Shaping a minibinder against a MarR family regulator

We begin with a helical minibinder of 68 residues, and the model cannot say with confidence how it sits on its target. That target is a MarR family winged helix-turn-helix transcriptional regulator from Pseudovibrio, possibly just one domain of it.

The target sequence is: MRENHVAGQSLDQQKLKHERLRLWSGLSRASARIEAELRERMRIHFADVTLPRYDVLAALYEEPEGLLMSQLSRSLMVSNGNVTGIVERLVSNGLAERRSRDGDKRTHLVRLTAEGRRSYEIISAHYECWVDELLGCFDGAETEFLNKTLRSIS

The starting binder is: MSRRKRKEILALRHLYRVGVLDEEHFNRAVEAVINGDEEELKEILKQGDPDEVQYYAQRAIAIYEALQ

Modelled complex:
């Protein structure tokens, strides 16, 4: 009984611990590789669009009435300062616009323009194909399992 | 190495892995962090798109902190 309460893990427990470390290393490397490939394809096909800008476009597309800057920051898990810079570039390019909420000039919603919506629809069609190709090693059952399992740690 | 420098190096590694920094700029940036040379680090990071630099760096740090 001393082995169980003082020191060692069983060989099965040690094996699982090592497999979990291997899984983390694989997830980390796979995520970075996929992101690098998507970044490069975005650069080649849409020179003025970066993945961060695409992520903001996608968030705004789902909310046609607009989002607050704080809502965007939370959705994208980045700082308000970072989102502000991205939004400023989208506005200067005519893809997004700011609008005041009624009676509160300090509260601004950000929404896509008509051009922004059209641009997103074109870009997302390519992006979806790229993701599908990059994840083509997983079949439907594997994809469903991974989605379910990964939700438990996100 | 300090906790701050460790976080900075992890962020730089992610920027390199996703292609925001090439190998030459990554190596120079790591050296700048080790030497505490903030001015050199800022000059190197100006080579990348500022939205990408901030975005990927913040996400890398957030992941690192979640694992602690």
């Amino acid at each position: 009984m001393r082995e169980n309460h003082v020191a060692g893990q069983s060989l099965d427990q040690q094996k699982l611990k090592h497999e979990r470390l291997r899984l983390w290393s694989g997830l980390s490397r796979a995520s970075a590789r996929i992101e690098a490939e998507l970044r490069e394809r975005m650069r080649i096909h849409f020179a003025d669009v970066t993945l961060p800008r695409y992520d903001v476009l996608a968030a705004l597309y789902e909310e046609p009435e607009g989002l607050l800057m704080s809502q965007l920051s939370r959705s994208l898990m980045v700082s308000n300062g970072n989102v502000t810079g991205i939004v400023e570039r989208l506005v200067s390019n005519g893809l997004a616009e700011r609008r005041s909420r009624d009676g509160d000039k300090r509260t601004h919603l950000v929404r896509l323009t008509a051009e922004g919506r059209r641009s997103y629809e074109i870009i997302s069609a390519h992006y979806e194909c790229w993701v599908d190709e990059l994840l083509g090693c997983f079949d439907g059952a594997e994809t469903e399992f991974l989605n379910k399992t990964l939700r438990s740690i996100s | 190495m300090s906790r701050r420098k460790r976080k900075e190096i992890l962020a730089l590694r992610h920027l390199y892995r996703v292609g925001v920094l090439d190998e030459e700029h990554f190596n120079r940036a790591v050296e700048a962090v080790i030497n505490g040379d903030e001015e050199e680090l800022k000059e190197i990071l100006k080579q990348g798109d500022p939205d990408e630099v901030q975005y990927y760096a913040q996400r890398a740090i957030a992941i690192y902190e979640a694992l602690q």

Every structure here is predicted, and every verdict on binding is computed from those structures rather than measured. Each design adds mutations to the running best and is compared with it.

The first design changes the binder's R to E at position 17, in helix 1, along with Q to D at position 58 and I to T at position 63, in helix 4. Without a reliable pose, we know of no earlier contacts. By the model, it is more likely to bind, and it becomes the running best. E17 rests on target A32, and T63 grazes target M77. D58 lies against target V78 and hydrogen bonds to S79 and N82. An aspartate suits those hydrogen bond donors, though the three mutations share the credit.

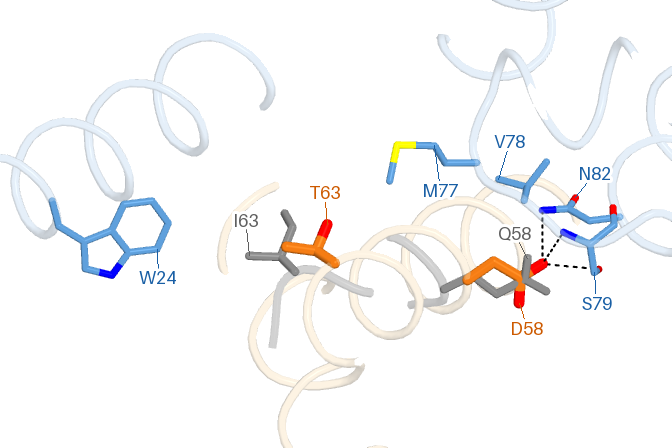
Q to D at position 58 and I to T at position 63 near target M77, V78, S79 and N82, with old side chains gray, new ones orange and target residues blue. Each close-up shows one of several predicted models, with close polar atoms joined by dashes; a bond that most other predictions lack is treated as absent in the text.

Design 2 changes H to R at position 14, where the helix 1 histidine has no lasting target contact. The model finds it more likely to bind, so we keep it. R14 hydrogen bonds to target S31, leans on A32 and forms a salt bridge with E35. Arginine's reach and charge probably explain the gain, although contacts along binder helix 4 also shift.

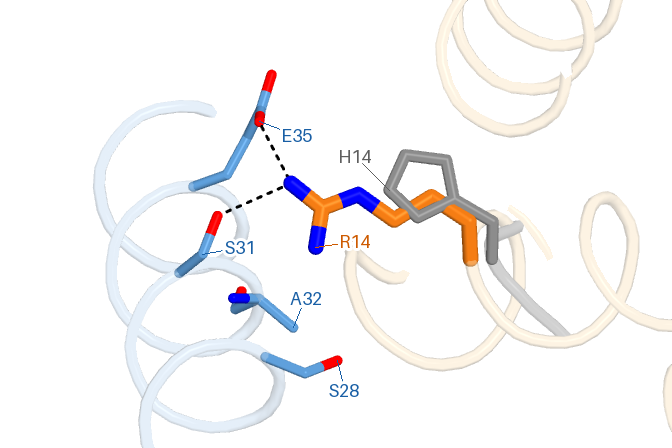
H to R at position 14, with target S28, S31, A32 and E35.

Design 3 brings K to Q at position 5, F to Y at position 26, Q to E at position 54 and Y to F at position 56. The first two sites are off the interface. In helix 4, Q54 touches target S79 and N82, and Y56 hydrogen bonds to target E35. Binding becomes more likely in the model, and all four carry forward. E54 keeps only N82, while F56 trades its hydrogen bond for packing against target E35 and L51. Binder Y55 also settles against target D55. The added packing may help, but no mutation is isolated.

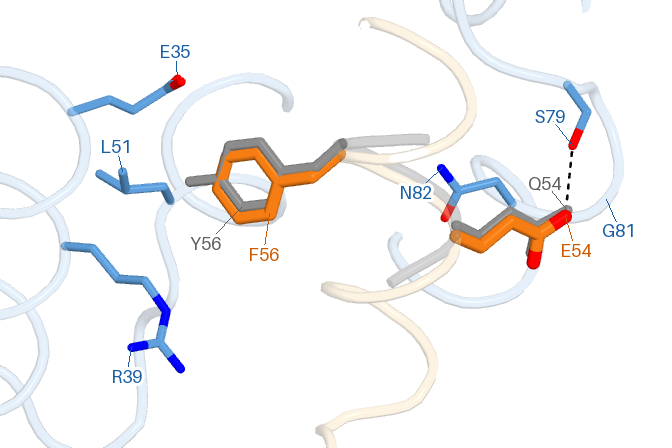
Y to F at position 56 and Q to E at position 54, with target E35, L51, S79 and N82.

In design 4 we have I to R at position 34, Q to K at position 47 and L to M at position 67. Only L67 touches the target, at W24. Predicted binding is about as likely as before, and the running best stands. None of the new residues holds a contact, and binder D49 loses its salt bridge to target R53. The W24 contact seems dispensable.

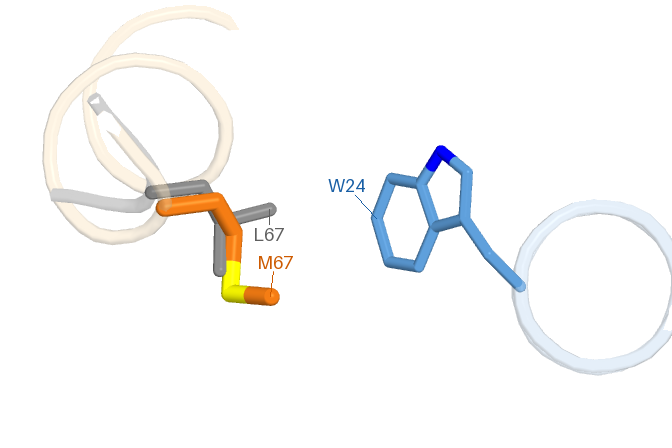
L to M at position 67, beside target W24.

Design 5 takes E to R at position 17, H to D at position 25 and D to Q at position 58. E17 sits on target A32, H25 in helix 2 has no partner, and D58 holds target V78 and S79. This one is less likely to bind, by the model, and is dropped. Q58 keeps the hydrogen bonds to S79, but R17 brings a positive charge close to target R29. That repulsion is a plausible cost.

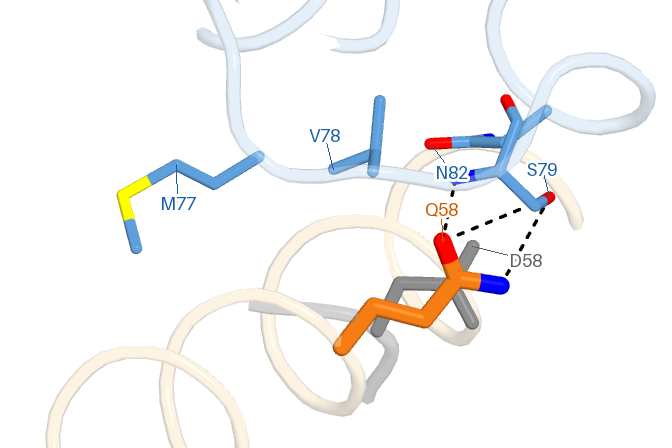
D to Q at position 58, with target M77, V78, S79 and N82.

Design 6 makes one mutation, E to L at position 52. This helix 4 glutamate forms a salt bridge with target R39 and lies against T50 and P52. The model judges the result far less likely to bind, and we discard it. No reliable pose remains. Leucine can pack but cannot pair with an arginine, which suggests that the charge matters here.

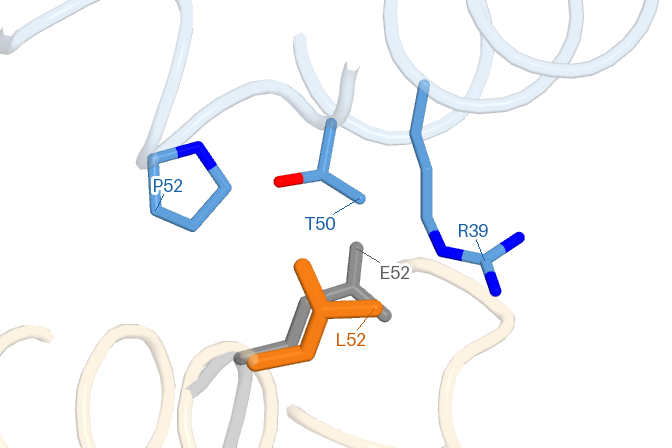
E to L at position 52, with target R39, T50 and P52.

Design 7 combines G to S at position 19, V to T at position 20 and E to Y at position 54. The two loop residues meet target R39, G19 through its backbone and V20 through packing, while E54 rests on target N82. Its modelled chance of binding falls sharply, so it is set aside. S19 keeps the backbone hydrogen bond, T20 only brushes R39, and Y54 meets N82 through its backbone. Looser packing or loss of the flexible glycine could contribute, but these modest contact changes hardly explain so large a fall.

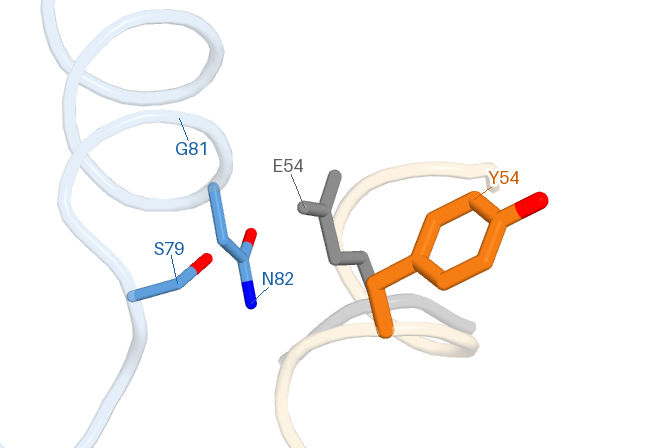
E to Y at position 54, with target S79, G81 and N82.

Next come E to M at position 17, V to M at position 18 and D to R at position 51. E17 touches target A32, and V18 skims the same helix. D51, in helix 4, forms salt bridges with target R53 and R89 and packs against I86. Design 8 is much less likely to bind, by the model, and goes no further. The model can no longer place it confidently. Putting an arginine between two target arginines is the likeliest cause, though the methionines may contribute.

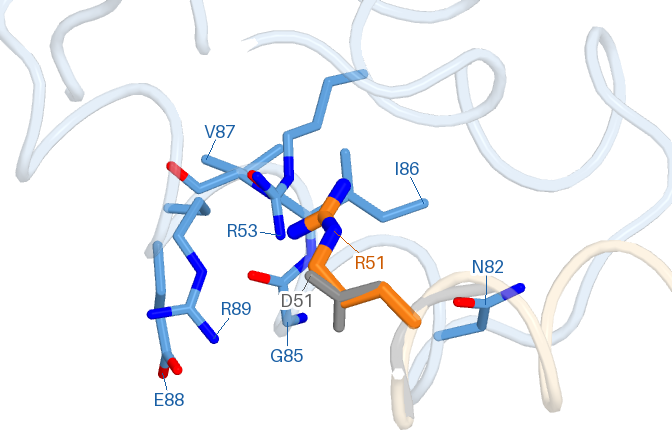
D to R at position 51, laid onto the earlier design's pose, with target R53, I86 and R89.

Design 9 has V to M at position 18, D to Y at position 51, E to V at position 52 and D to S at position 58. V18 makes only light contact, whereas the three acids engage target R53 and R89, R39, and S79 respectively. Binding is predicted to be far less likely, and the running best is unchanged. There is no dependable pose, probably because the salt bridges from both 51 and 52 are removed at once.

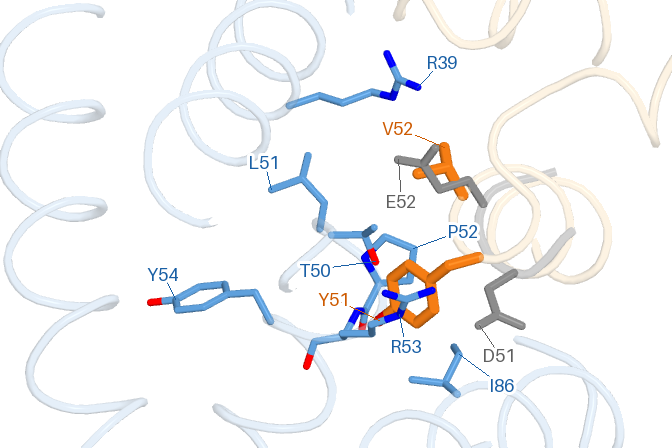
D to Y at position 51 and E to V at position 52, laid onto the earlier design's pose, with target R39, P52, R53 and I86.

Design 10 stays within helix 4, with E to Q at position 54, F to E at position 56 and D to N at position 58. These residues touch target N82, target E35 and L51, and target V78 and S79, in that order. The model makes it far less likely to bind, and it is rejected. The pose becomes uncertain. A glutamate at 56 would replace a hydrophobic ring with a negative charge near target E35, a possible reason among several.

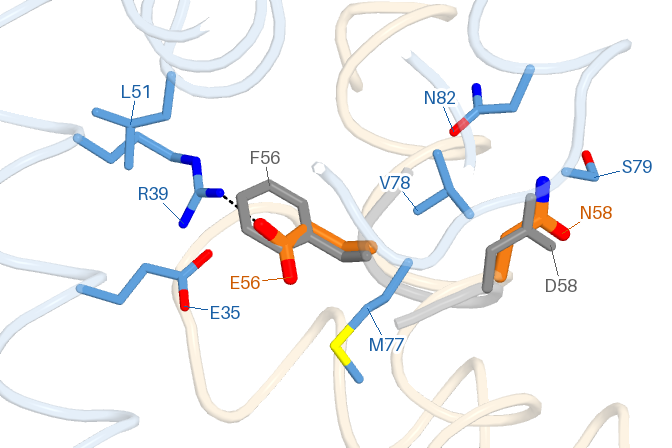
D to N at position 58 and F to E at position 56, with target E35, L51, S79 and N82.

For design 11, the mutations are G to R at position 19, H to D at position 25, E to D at position 38 and D to Q at position 58. G19 bonds to target R39, D58 holds target V78 and S79, and the others have no partners. It comes out less likely to bind in the model, so we leave it. R19 keeps the backbone bond and adds packing on target A36, while Q58 preserves the aspartate's contacts. The contacts do not explain the decline.

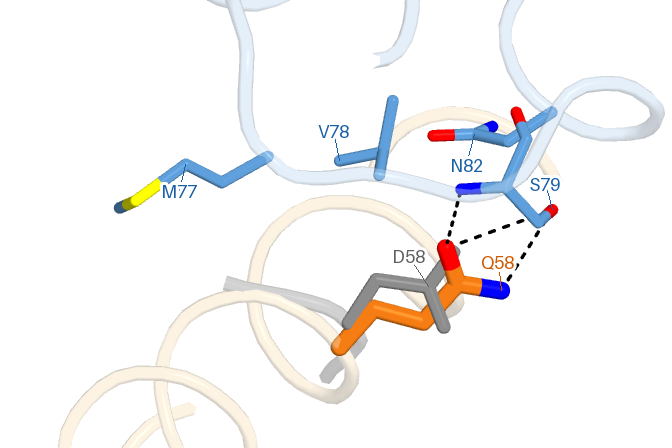
D to Q at position 58, beside target M77, V78, S79 and N82.

Design 12 changes only R to W at position 14, where the arginine engages target S31, A32 and E35. By the model, binding is less likely, and the arginine stays. Tryptophan covers the same three residues but makes neither the hydrogen bond nor the salt bridge. Together with the earlier histidine, this suggests that the site rewards polar pairing more than bulk.

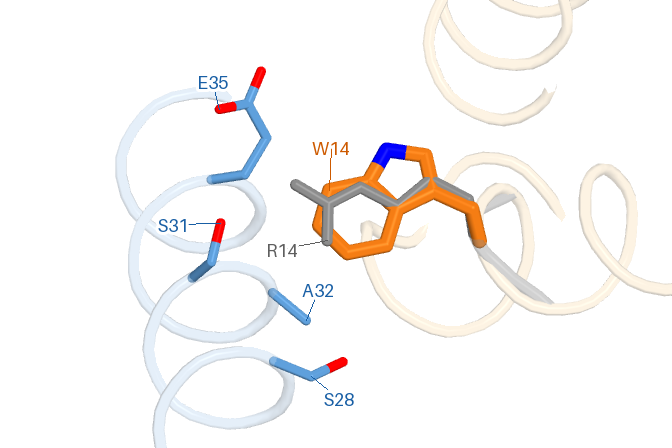
R to W at position 14, with target S28, S31, A32 and E35.

Design 13 introduces E to T at position 17, V to I at position 18 and E to K at position 54. E17 rests on target A32, V18 lightly touches that helix, and E54 lies on target N82. The model rates it less likely to bind, and it is not kept. I18 now packs against target E35 and R39, T17 makes only glancing contact, and K54 bonds to N82 through its backbone. Meanwhile binder R14 loses target S31 and A32, so the new packing may come at the arginine's expense.

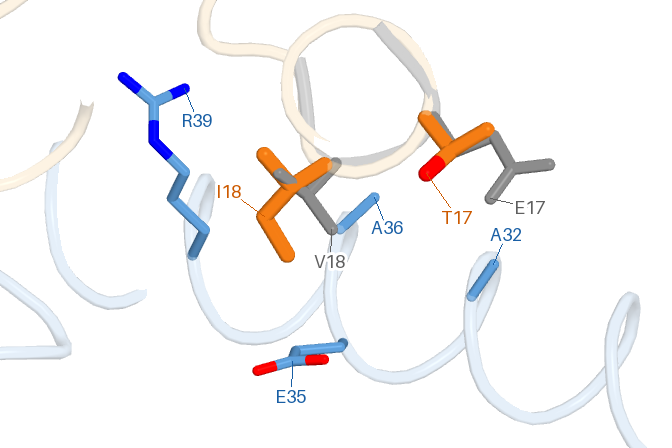
V to I at position 18 and E to T at position 17, with target A32, E35, A36 and R39.

In design 14 we see N to R at position 27 and I to R at position 34, both in helix 2, and A to M at position 66, in helix 4. None of the old residues has a steady target contact. The design is more likely to bind, by the model, and becomes the running best. M66 just reaches target I153, the arginines find no partners, and binder F56 slips off target E35. The contacts offer no clear reason for the gain.

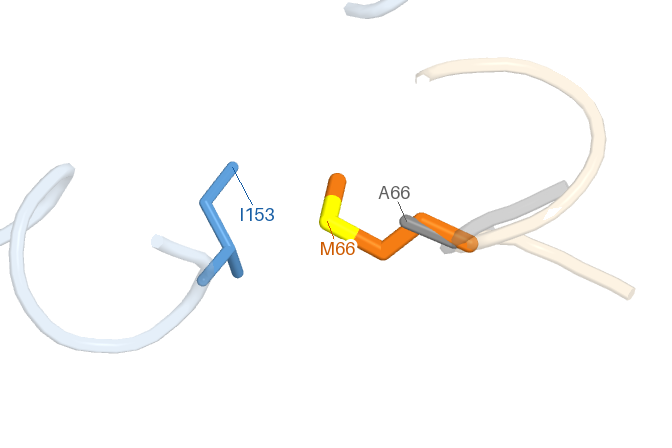
A to M at position 66, beside target I153.

Design 15 carries L to V at position 10, P to K at position 50 and L to M at position 67. Of these, only L67 contacts the target, at W24. The predicted likelihood of binding rises, and we adopt all three. The new side chains make no steady contacts, but binder D58 and the backbone of E54 gain hydrogen bonds to target N82. Replacing the proline at the start of helix 4 may let that helix settle differently, though this is not tested alone.

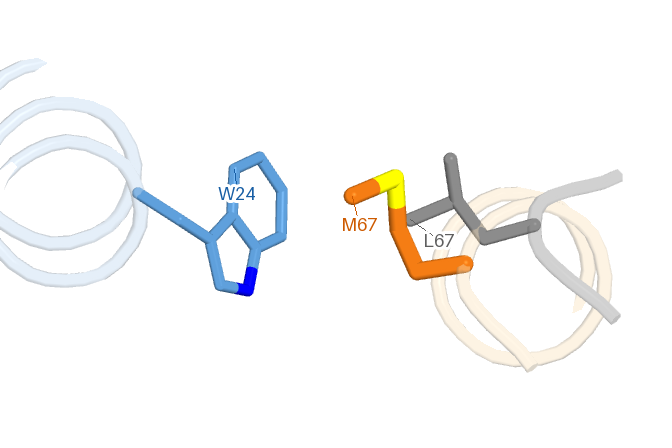
L to M at position 67, with target W24.

Design 16 makes K to Q at position 50, D to S at position 58 and A to I at position 62. K50 has no partner, D58 engages target V78, S79 and N82, and A62 grazes target M77. The model finds it less likely to bind, so the running best holds. I62 packs against M77 and V78, but S58 loses the hydrogen bonds, and binder E54 loses its backbone bond to N82. Serine is probably too short here, and the extra packing does not appear to compensate.

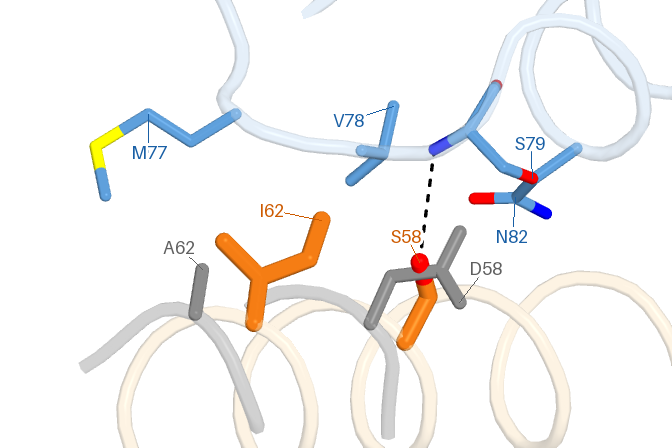
D to S at position 58 and A to I at position 62, with target M77, V78, S79 and N82.

Design 17 has R to Y at position 14, E to Q at position 52, Y to N at position 55 and D to G at position 58. R14 pairs with target E35, E52 with target R39, and D58 with target S79 and N82. Binder Y55 packs against target P52, D55 and V78 and hydrogen bonds to that aspartate. Binding is far less likely in the model, and we discard the design. It has no trustworthy pose. With four well-connected side chains replaced, we cannot apportion the loss.

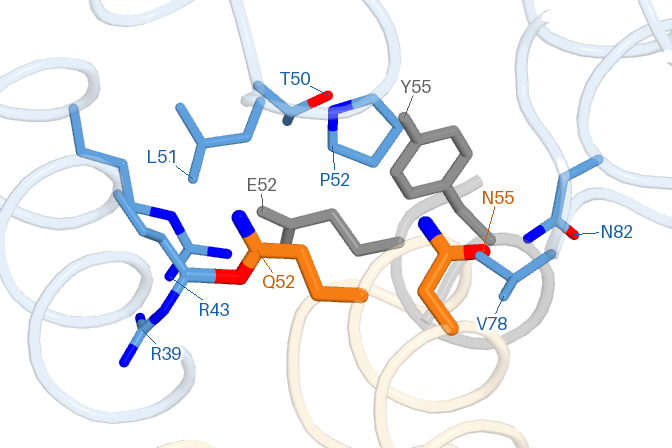
Y to N at position 55 and E to Q at position 52, with target R39, T50, P52 and V78.

Design 18 uses L to V at position 12, D to Q at position 58 and T to V at position 63. L12 is off the interface, D58 bonds to target S79 and N82, and T63 brushes target W24. The model sees it as about equally likely to bind, so nothing carries forward. Q58 keeps S79 but loses N82, and V63 packs against W24. Glutamine can therefore be tolerated at 58, at least in this company, and may not explain the declines in designs 5 and 11.

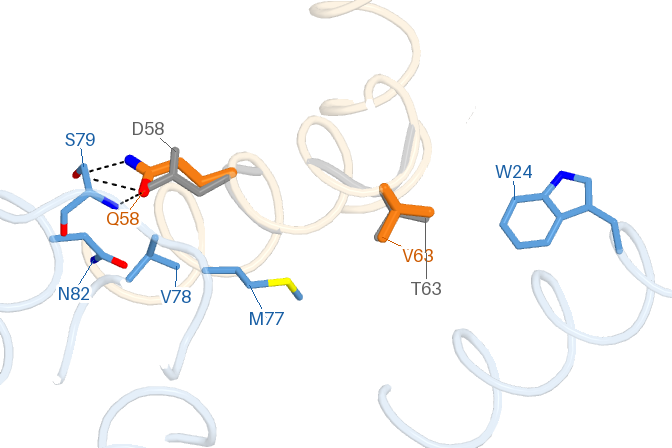
D to Q at position 58 and T to V at position 63, with target W24, V78, S79 and N82.

Design 19 changes I to L at position 44, in helix 3, with E to S at position 65 and M to L at position 67, in helix 4. None of the old residues holds a target contact. The modelled chance of binding is essentially unchanged, and the running best remains. L67 restores packing on target W24, which again seems to matter little.

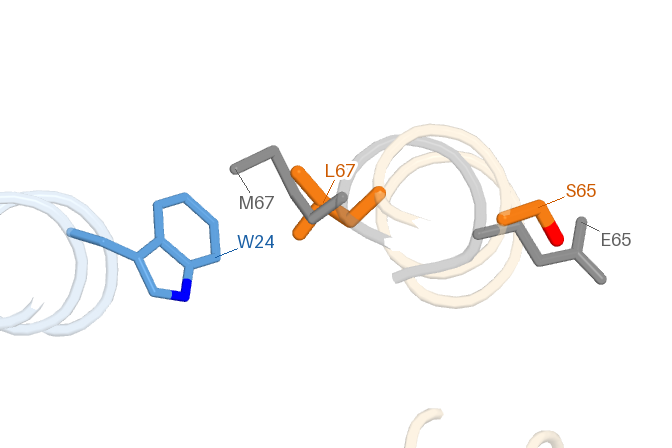
M to L at position 67 and E to S at position 65, with target W24.

The overall best is design 15, which gathers the mutations of designs 1, 2, 3, 14 and 15. By the model, it is far more likely to bind than the start, and its predicted interface is confident.

Its sequence is: MSRRQRKEIVALRRLYEVGVLDEEHYRRAVEAVRNGDEEELKEILKQGDKDEVEYFADRAIATYEMMQ

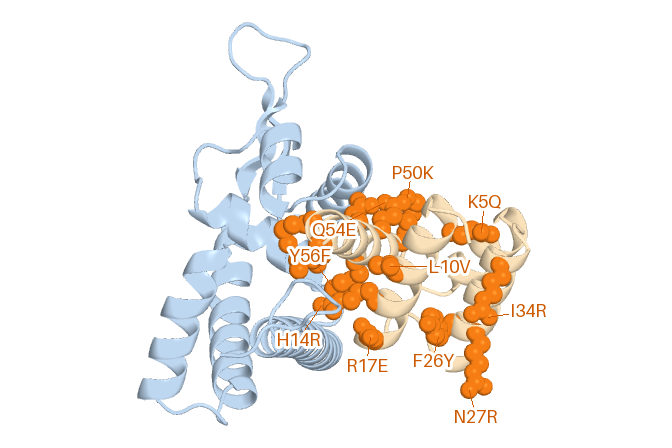
The whole final complex, with the target pale blue, the binder pale orange and side chains that differ from the start as orange spheres.

So what does this target want? The predictions favor acidic residues around the start of binder helix 4, with D49 and D51 facing target R53, D51 also reaching R89, and E52 facing R39. In helix 1, they favor an arginine at 14 for target S31 and E35. These preferences are clearest at 14 and 52, where single mutations test them.

Along helix 4, the favored pattern is a tyrosine at 55 over target P52, D55 and V78, a hydrophobic ring at 56 against target L51, and a side chain at 58 that can hydrogen bond to target S79, such as aspartate or glutamine. Binder E54 meets target N82, and R59 bonds to the backbone of target L76. G19 and V20 hold the binder's loop against target R39.

The predictions argue against removing the acids at 51 and 52 or exchanging the arginine at 14 for an aromatic ring. More tentatively, they disfavor a positive charge at 17 near target R29, an acid at 56 near target E35, and a very short side chain at 58. Extra packing on target W24 brings no evident predicted benefit.